Mutations in an antibody Fv directed at a human tRNA methyltransferase

A surface that mixes charged, polar and aromatic groups asks a binder to cover nonpolar atoms while replacing the hydrogen bonds that polar atoms make with water. The site studied here, on the TsaA-like domain of human tRNA (adenine(37)-N6)-methyltransferase, posed this problem.

Target sequence: TEPVGYLESCFSAKNGTPRQPSICSYSRACLRIRKRIFNNPEHSLMGLEQFSHVWILFVFHKNGHLSCKAKVQPPRLNGAKTGVFSTRSPHRPNAIGLTLAKLEKVEGGAIYLSGIDMIHGTPVLDIKPYIAEYDSPQN

Starting Fv: VH: QVQLVQSGAEVKKPGASVKVSCKAFGYTFTDQAMHWVRQAPGQGLEWVGWILPFNERTRYAQKFQGRVTMTRDTSISTAYMELSRLRSDDTAVYYCARFVVGYEGFLDSWGQGTMVTVSS VL: DIQMTQSPSSVSASVGDRVTIACQASQYIDNNLNWYQQRPGKAPQLLIYAASKLQSGVPSRFSGSGSGTDFTLTINSLQPEDFATYYCQQSPGSDTTFGGGTKLEIK

The two are predicted to dock like this:
């Protein structure tokens, strides 16, 4: 699977240090759709501006070695372990992440996001609009 | 279920403005755009534009650019459409409609319509 | 910028007849076309989306076909409640437009 784009984010490393103030003002990021994927990336984003949020499917690319262990120690469990699939830990077999971001703006072939914790350069595999009727449990 | 309830009929003079409201029930008001469509008497449907209630992002049909303003109040789940510098050919029923996506987008729920009459 | 042309503008038909309504887009729109029914004095209601998919609760006598620029709504075995005006719409992408409508009248 080939990334559709690479995130331009305030976080240059896992420590949260902002990389560029002009594009990384407080939890903000930009995803530019690669022309390798579409000749006219702007067309792939038509209509997306009608949604408040987007799902981001990405890769934890600076995770180092991928863990094969079925249990992990999340923060705040005071040394207790739980199943990796009961967490959103980056230490998982395929290092695939999923996050819901606020869609601030669509401009040209790029989208501007907030409420994200992904580091700069994160490969994004796909995006989808958030649709409450599909994505929010009804009971 | 999903319901859109619009404000009552309006009678206006040329040059005035009108503001139509649309109150949403039965779904999360802020997450997806609300469209506005009008219909002059005996005529077809004409798209006016949409507003995303989450942040008031808007898009207007070129014909209405500069005369229409769409706003909302999220505390009462209500969208508004204001049309200024009214002309007699703005006489129409104005509908709000909810945008949804299955595979592609469509307007699945419509308000009852608000008649706006512009006459001298 | 896309224009939607419906034909005919009106048609007279009897209960039990088969009616076909056409819609043509000025540009290629794939299967991104919706059909709405509007009964007199009522708001429009969605019938068909994605050119051919029936909305929940729509009778099977309605069908849609086409792709690209040429689309058709077909009503098999007309019922009294089907006498209404029908509109096509390019699916909302960035903008949207409606066809001019086709009024279906009882003969």
């Amino acid at each position: 699977t080939e990334p559709v784009g690479y995130l331009e984010s305030c976080f240059s490393a896992k420590n949260g240090t902002p990389r560029q103030p002009s594009i990384c003002s407080y939890s903000r990021a930009c995803l530019r759709i690669r022309k390798r994927i579409f000749n006219n990336p702007e067309h792939s984003l038509m209509g997306l501006e009608q949604f408040s949020h987007v799902w981001i499917l990405f890769v934890f690319h600076k995770n180092g070695h991928l863990s094969c262990k079925a249990k992990v120690q999340p923060p705040r469990l005071n040394g207790a372990k739980t199943g990796v699939f009961s967490t959103r830990s980056p230490h998982r077999p395929n290092a695939i992440g999923l996050t819901l971001a606020k869609l601030e703006k669509v401009e040209g072939g790029a989208i501007y996001l907030s409420g994200i914790d992904m580091i700069h350069g994160t490969p994004v595999l796909d995006i989808k609009p958030y649709i409450a009727e599909y994505d929010s449990p009804q009971n | 279920q999903v319901q859109l309830v619009q404000s009552g009929a309006e009678v206006k003079k040329p040059g005035a403005s009108v503001k139509v409201s649309c109150k949403a029930f039965g779904y999360t008001f802020t997450d997806q755009a609300m469209h506005w469509v009008r219909q002059a008497p005996g005529q077809g449907l004409e798209w006016v534009g949409w507003i995303l209630p989450f942040n008031e992002r808007t898009r207007y049909a070129q014909k209405f650019q500069g005369r229409v303003t769409m706003t909302r109040d999220t505390s009462i789940s209500t969208a508004y459409m204001e049309l200024s510098r009214l002309r007699s050919d703005d006489t129409a029923v104005y509908y709000c409609a909810r945008f949804v996506v299955g595979y592609e987008g469509f307007l699945d729920s419509w308000g009852q319509g608000t008649m706006v009459t512009v006459s001298s | 910028d896309i224009q939607m042309t419906q034909s005919p503008s009106s048609v007279s038909a009897s209960v039990g007849d088969r009616v076909t309504i056409a819609c043509q887009a000025s540009q290629y729109i794939d299967n991104n076309l919706n059909w709405y029914q509007q009964r007199p004095g009522k708001a429009p209601q969605l019938l068909i989306y994605a050119a051919s998919k029936l909305q929940s609760g729509v009778p099977s006598r309605f069908s849609g076909s086409g792709s690209g620029t040429d689309f058709t709504l077909t009503i098999n075995s007309l019922q009294p409640e089907d006498f209404a005006t029908y509109y096509c719409q390019q699916s909302p992408g960035s903008d949207t437009t409606f066809g001019g409508g086709t009024k279906l009248e009882i003969k």

All structures and effects were computed, and none was confirmed by experiment. The prefixes H: and L: mark the antibody's heavy and light chains, and unprefixed residues belong to the target. Numbering is sequential along each chain.

1. The first round put isoleucine in place of H:Val101, which lay against Phe51 and Ile131 from CDR-H3. Predicted affinity was essentially unchanged, and valine stayed. Isoleucine met the same two residues, suggesting that its extra carbon had little to add.

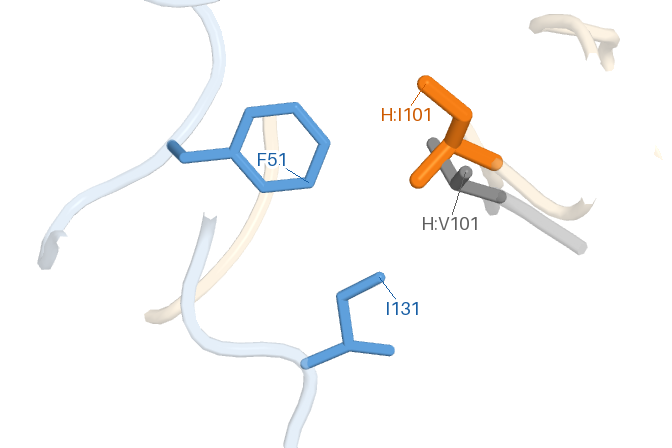
Isoleucine (orange) in place of H:Val101 (gray), with target residues Phe51 and Ile131 (blue). The close-ups each come from a single predicted structure, whose polar contacts are dashed; the discussion ignores those that don't recur across predictions.

2. Glutamine was tried in place of L:Gly93, whose backbone in CDR-L3 hydrogen-bonded to Gln50. The mutation left predicted affinity level and was dropped. Glutamine kept that bond, touched Met46 and formed a backbone bond with Gly47, but lost heavy-chain contacts may have offset these gains.

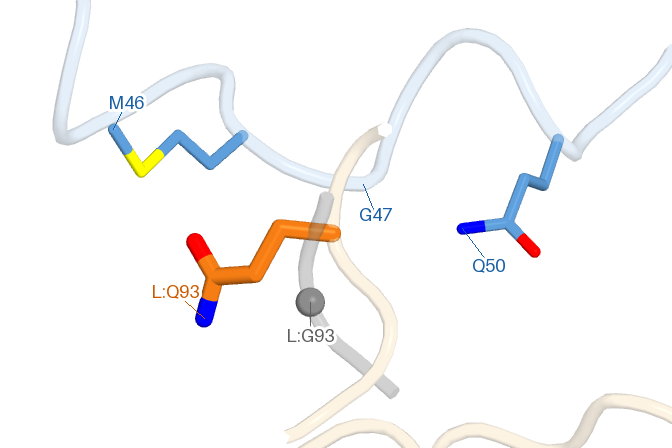
Glutamine in place of L:Gly93, with Met46, Gly47 and Gln50.

3. Next came proline in place of L:Ser94, a CDR-L3 residue that grazed Met46 and Gly47. Predicted affinity held steady, so serine remained. Proline rested against Met46 while H:Arg57 lost its bond to the Glu104 backbone, possibly an even trade.

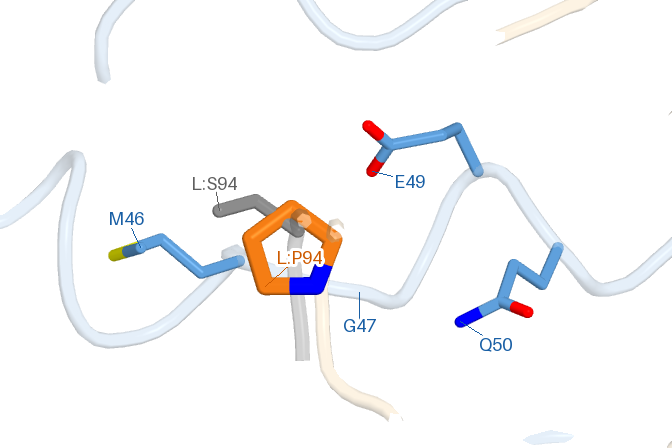
Proline in place of L:Ser94, with Met46, Gly47, Glu49 and Gln50.

4. CDR-H1 received serine in place of H:Asp31, which hydrogen-bonded to Ser52 through both backbone and side chain. Predicted affinity increased, making this the best design so far. Serine kept only the backbone bonds but packed against Tyr130, while H:Thr28 reached Ala132 and H:Leu52 reached Ser52. A neutral residue probably settled against this surface more easily than a strongly hydrated carboxylate.

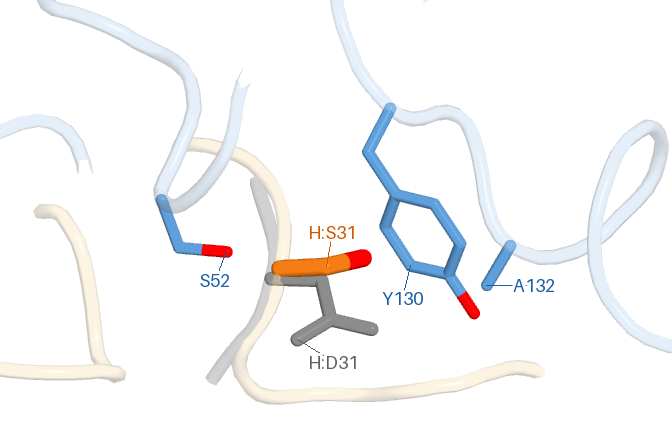
Serine in place of H:Asp31, with Ser52, Tyr130 and Ala132.

5. Asparagine followed in place of the new H:Ser31, which contacted Ser52 and Tyr130. With no appreciable change in predicted affinity, serine was retained. Asparagine restored a side-chain bond to Ser52 and still touched Tyr130, although the new H:Thr28 and H:Leu52 contacts disappeared. Neutrality and Tyr130 packing, common to both residues, may have mattered more than that bond.

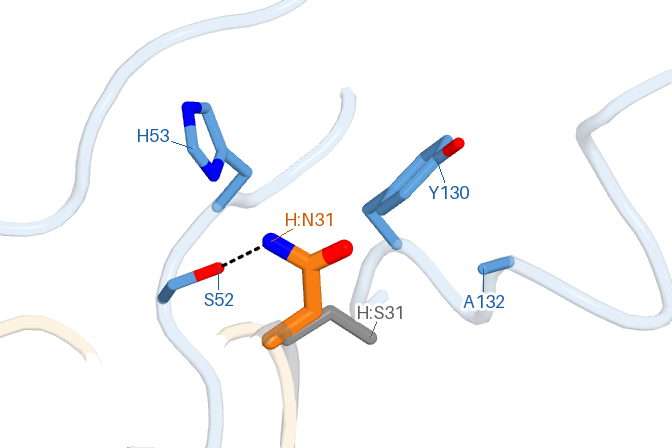
Asparagine in place of H:Ser31, with Ser52, His53, Tyr130 and Ala132.

6. Threonine was tested in place of L:Gly93, the backbone partner of Gln50. Predicted affinity stayed about the same, and glycine was kept. Like glutamine, threonine preserved the bond and reached Met46, so the side chain seemed to matter little here.

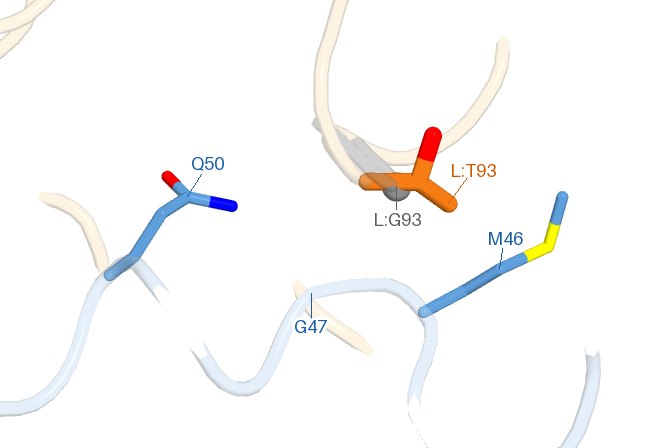
Threonine in place of L:Gly93, with Met46, Gly47 and Gln50.

7. This round put tryptophan in place of H:Val101, beside Phe51 and Ile131. It made no real difference to predicted affinity and was not adopted. The indole kept both contacts and extended to Tyr134. Valine apparently already supplied the useful nonpolar contact.

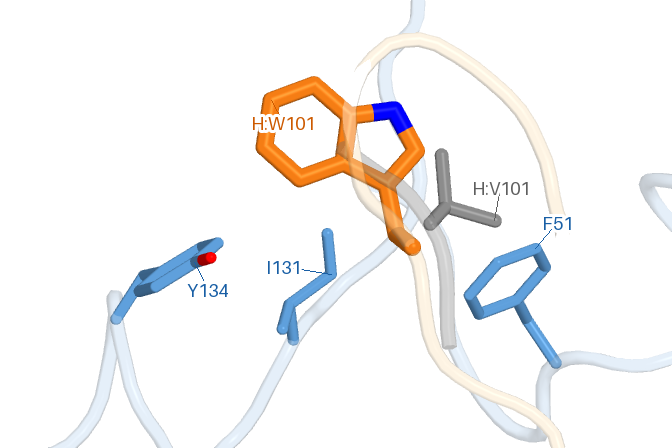
Tryptophan in place of H:Val101, with Phe51, Ile131 and Tyr134.

8. Lysine was introduced in place of H:Gln32, a CDR-H1 residue resting on Phe51. Predicted affinity decreased sharply, and the mutation was discarded. Lysine formed a salt bridge with Glu133 but left Phe51, and H:Thr28 lost Ala132. The ion pair probably could not repay the lost packing and the cost of partly dehydrating a charge.

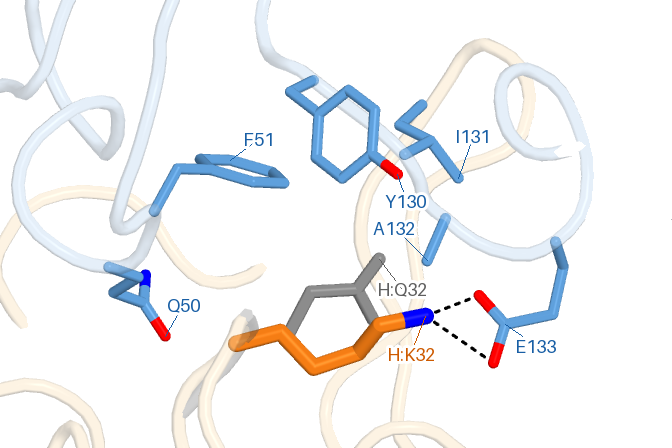
Lysine in place of H:Gln32, with target residues including Phe51, Ala132 and Glu133.

9. CDR-H3 received glutamate in place of H:Phe99, which packed against Gln50 and Phe51. A large decrease in predicted affinity followed, so phenylalanine stayed. The resulting pose was too uncertain for contacts to be assigned, although a charge near the Phe51 ring would plausibly be costly.

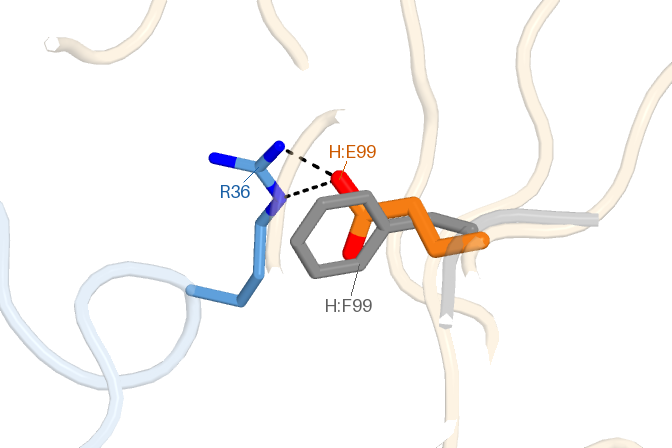
Glutamate in place of H:Phe99, with Arg36 drawn and the previous binder superimposed on the new pose.

10. Leucine was then tried in place of H:Phe99, again removing the ring that met Gln50 and Phe51. Predicted affinity increased, and leucine joined H:Ser31 in the best design so far. It only brushed Gln50, so the contacts did not explain the gain. A smaller residue that remained nonpolar may have eased crowding.

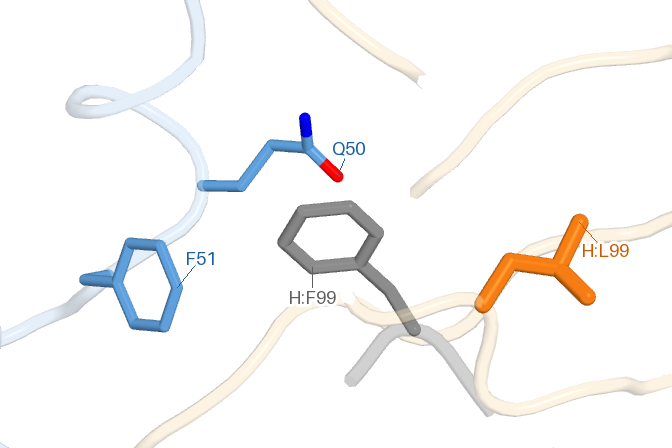
Leucine in place of H:Phe99, with Gln50 and Phe51.

11. The next mutation was isoleucine in place of H:Glu104, which leaned on Tyr134 from CDR-H3. Predicted affinity scarcely moved, and glutamate remained. Isoleucine made only a glancing contact with Tyr134, but H:Tyr103 now packed against and hydrogen-bonded to that residue, and H:Val100 met Phe51. These neighbors may have compensated.

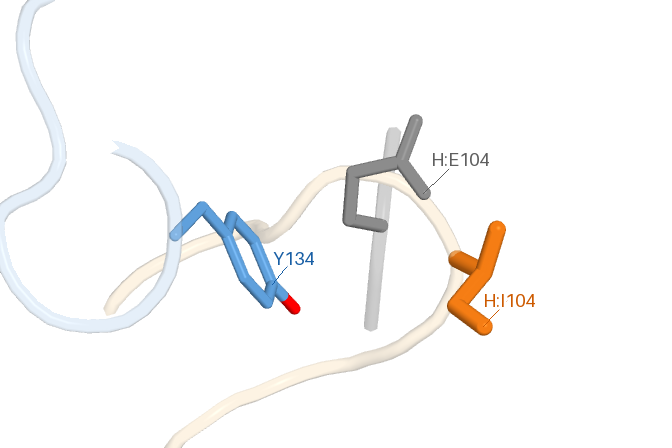
Isoleucine in place of H:Glu104, with Tyr134.

12. Histidine was tested in place of H:Ala33, a CDR-H1 residue that sat against Gln50 and shared a backbone-to-backbone hydrogen bond with it. Predicted affinity decreased greatly, and alanine was kept. No reliable pose emerged. Such a close approach of the two backbones probably left no room for a ring.

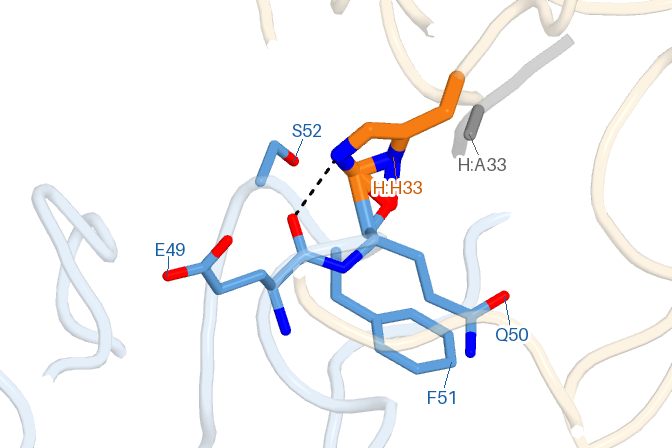
Histidine in place of H:Ala33, with Glu49, Gln50, Phe51 and Ser52.

13. Asparagine was introduced in place of H:Glu104, the packing partner of Tyr134. The mutation decreased predicted affinity and was set aside. Asparagine found no stable target contact and L:Ser94 lost a bond to Glu49, although H:Leu99 packed against Gln50. Unlike isoleucine, it apparently gave up Tyr134 without a neighbor taking over.

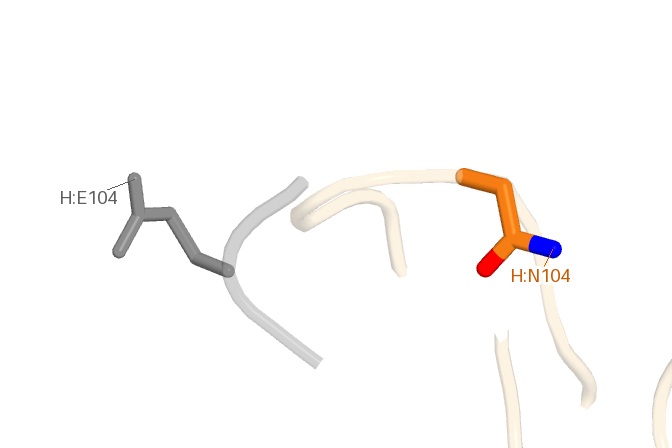
Asparagine in place of H:Glu104, with the previous binder superimposed on the new pose.

14. Also in CDR-H3, aspartate was tried in place of H:Phe106, which lay against Tyr134. An increase in predicted affinity made this the best design so far. Aspartate hydrogen-bonded to Tyr134, and H:Leu107 gained contact with Ile131. The short acceptor likely suited the tyrosine hydroxyl while letting the adjacent leucine approach.

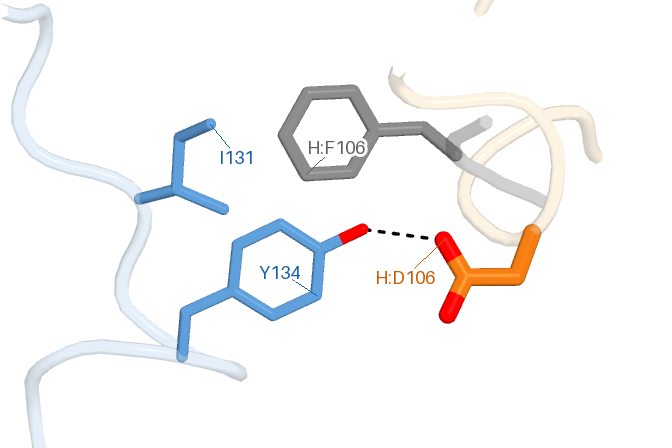
Aspartate in place of H:Phe106, with Ile131 and Tyr134.

15. CDR-H2 received histidine in place of H:Trp50, which covered Glu49 and Gln50. Predicted affinity decreased, so tryptophan stayed. Histidine hardly reached either residue, and packing elsewhere against Tyr130, Ala132 and Glu133 was lost. The broad indole may have helped seat the heavy chain as a whole.

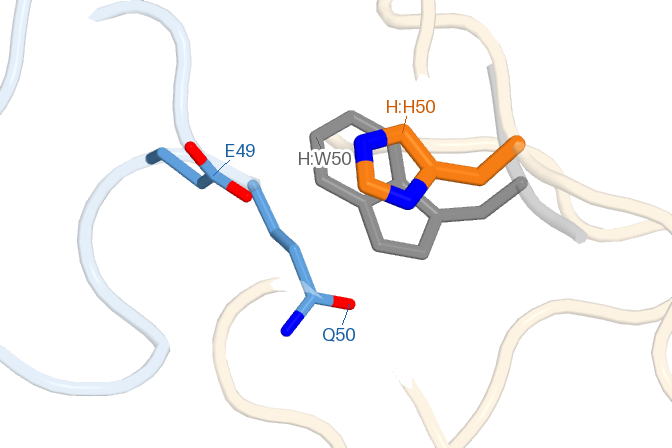
Histidine in place of H:Trp50, with Glu49 and Gln50.

16. Aspartate was tested in place of H:Phe54, which touched Ser52, His53 and Lys102 from CDR-H2. Predicted affinity was little altered, and phenylalanine was retained. Aspartate still met Ser52 and formed a salt bridge with Lys102, perhaps balancing the loss of His53 and of contacts made by H:Ser31 and H:Leu107.

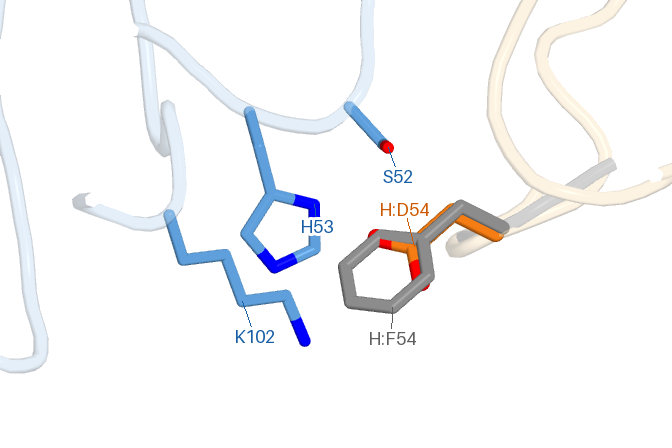
Aspartate in place of H:Phe54, with Ser52, His53 and Lys102.

The best design overall came from round 14 and carried H:Ser31, H:Leu99 and H:Asp106, with the light chain unchanged. Its predicted affinity was far above that of the starting Fv, and its interface was modelled with moderate confidence.

Final Fv: VH: QVQLVQSGAEVKKPGASVKVSCKAFGYTFTSQAMHWVRQAPGQGLEWVGWILPFNERTRYAQKFQGRVTMTRDTSISTAYMELSRLRSDDTAVYYCARLVVGYEGDLDSWGQGTMVTVSS VL: DIQMTQSPSSVSASVGDRVTIACQASQYIDNNLNWYQQRPGKAPQLLIYAASKLQSGVPSRFSGSGSGTDFTLTINSLQPEDFATYYCQQSPGSDTTFGGGTKLEIK

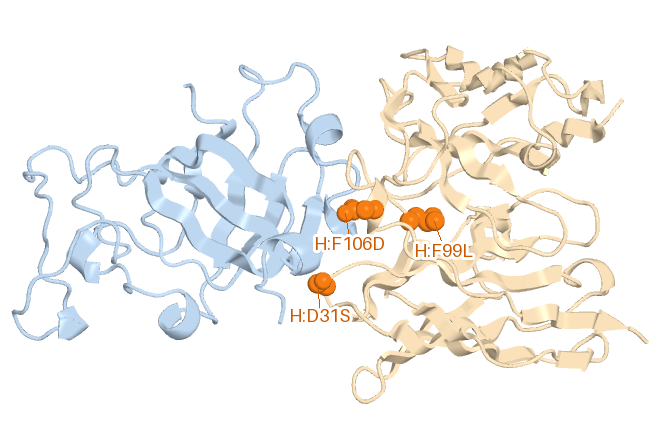
The final complex, with the target in pale blue, the binder in pale orange and the mutated side chains as orange spheres.

The predictions favored a binder that held the Glu49 to Ser52 segment through backbone bonds from H:Ser31, H:Ala33 and L:Gly93, with packing from H:Gln32, H:Trp50, H:Leu52 and H:Val101. Polar support came from H:His35 at Gln50, H:Arg57 at the target backbone, and salt bridges from H:Arg59 to Glu49 and H:Arg98 to Glu133, though these four positions were never varied. The preferred side chains were neutral and polar at H:31, small at H:33, broadly aromatic at H:50 and aliphatic at H:99. Around Tyr134, the predictions favored a short hydrogen-bond acceptor at H:106 and a residue at H:104 that kept the loop in contact. Extra bulk at H:101 or L:93 brought no predicted benefit, nor did a new salt bridge from H:54. The mutations to avoid, by predicted affinity, were above all lysine at H:32, histidine at H:33 and glutamate at H:99, followed by histidine at H:50 and asparagine at H:104.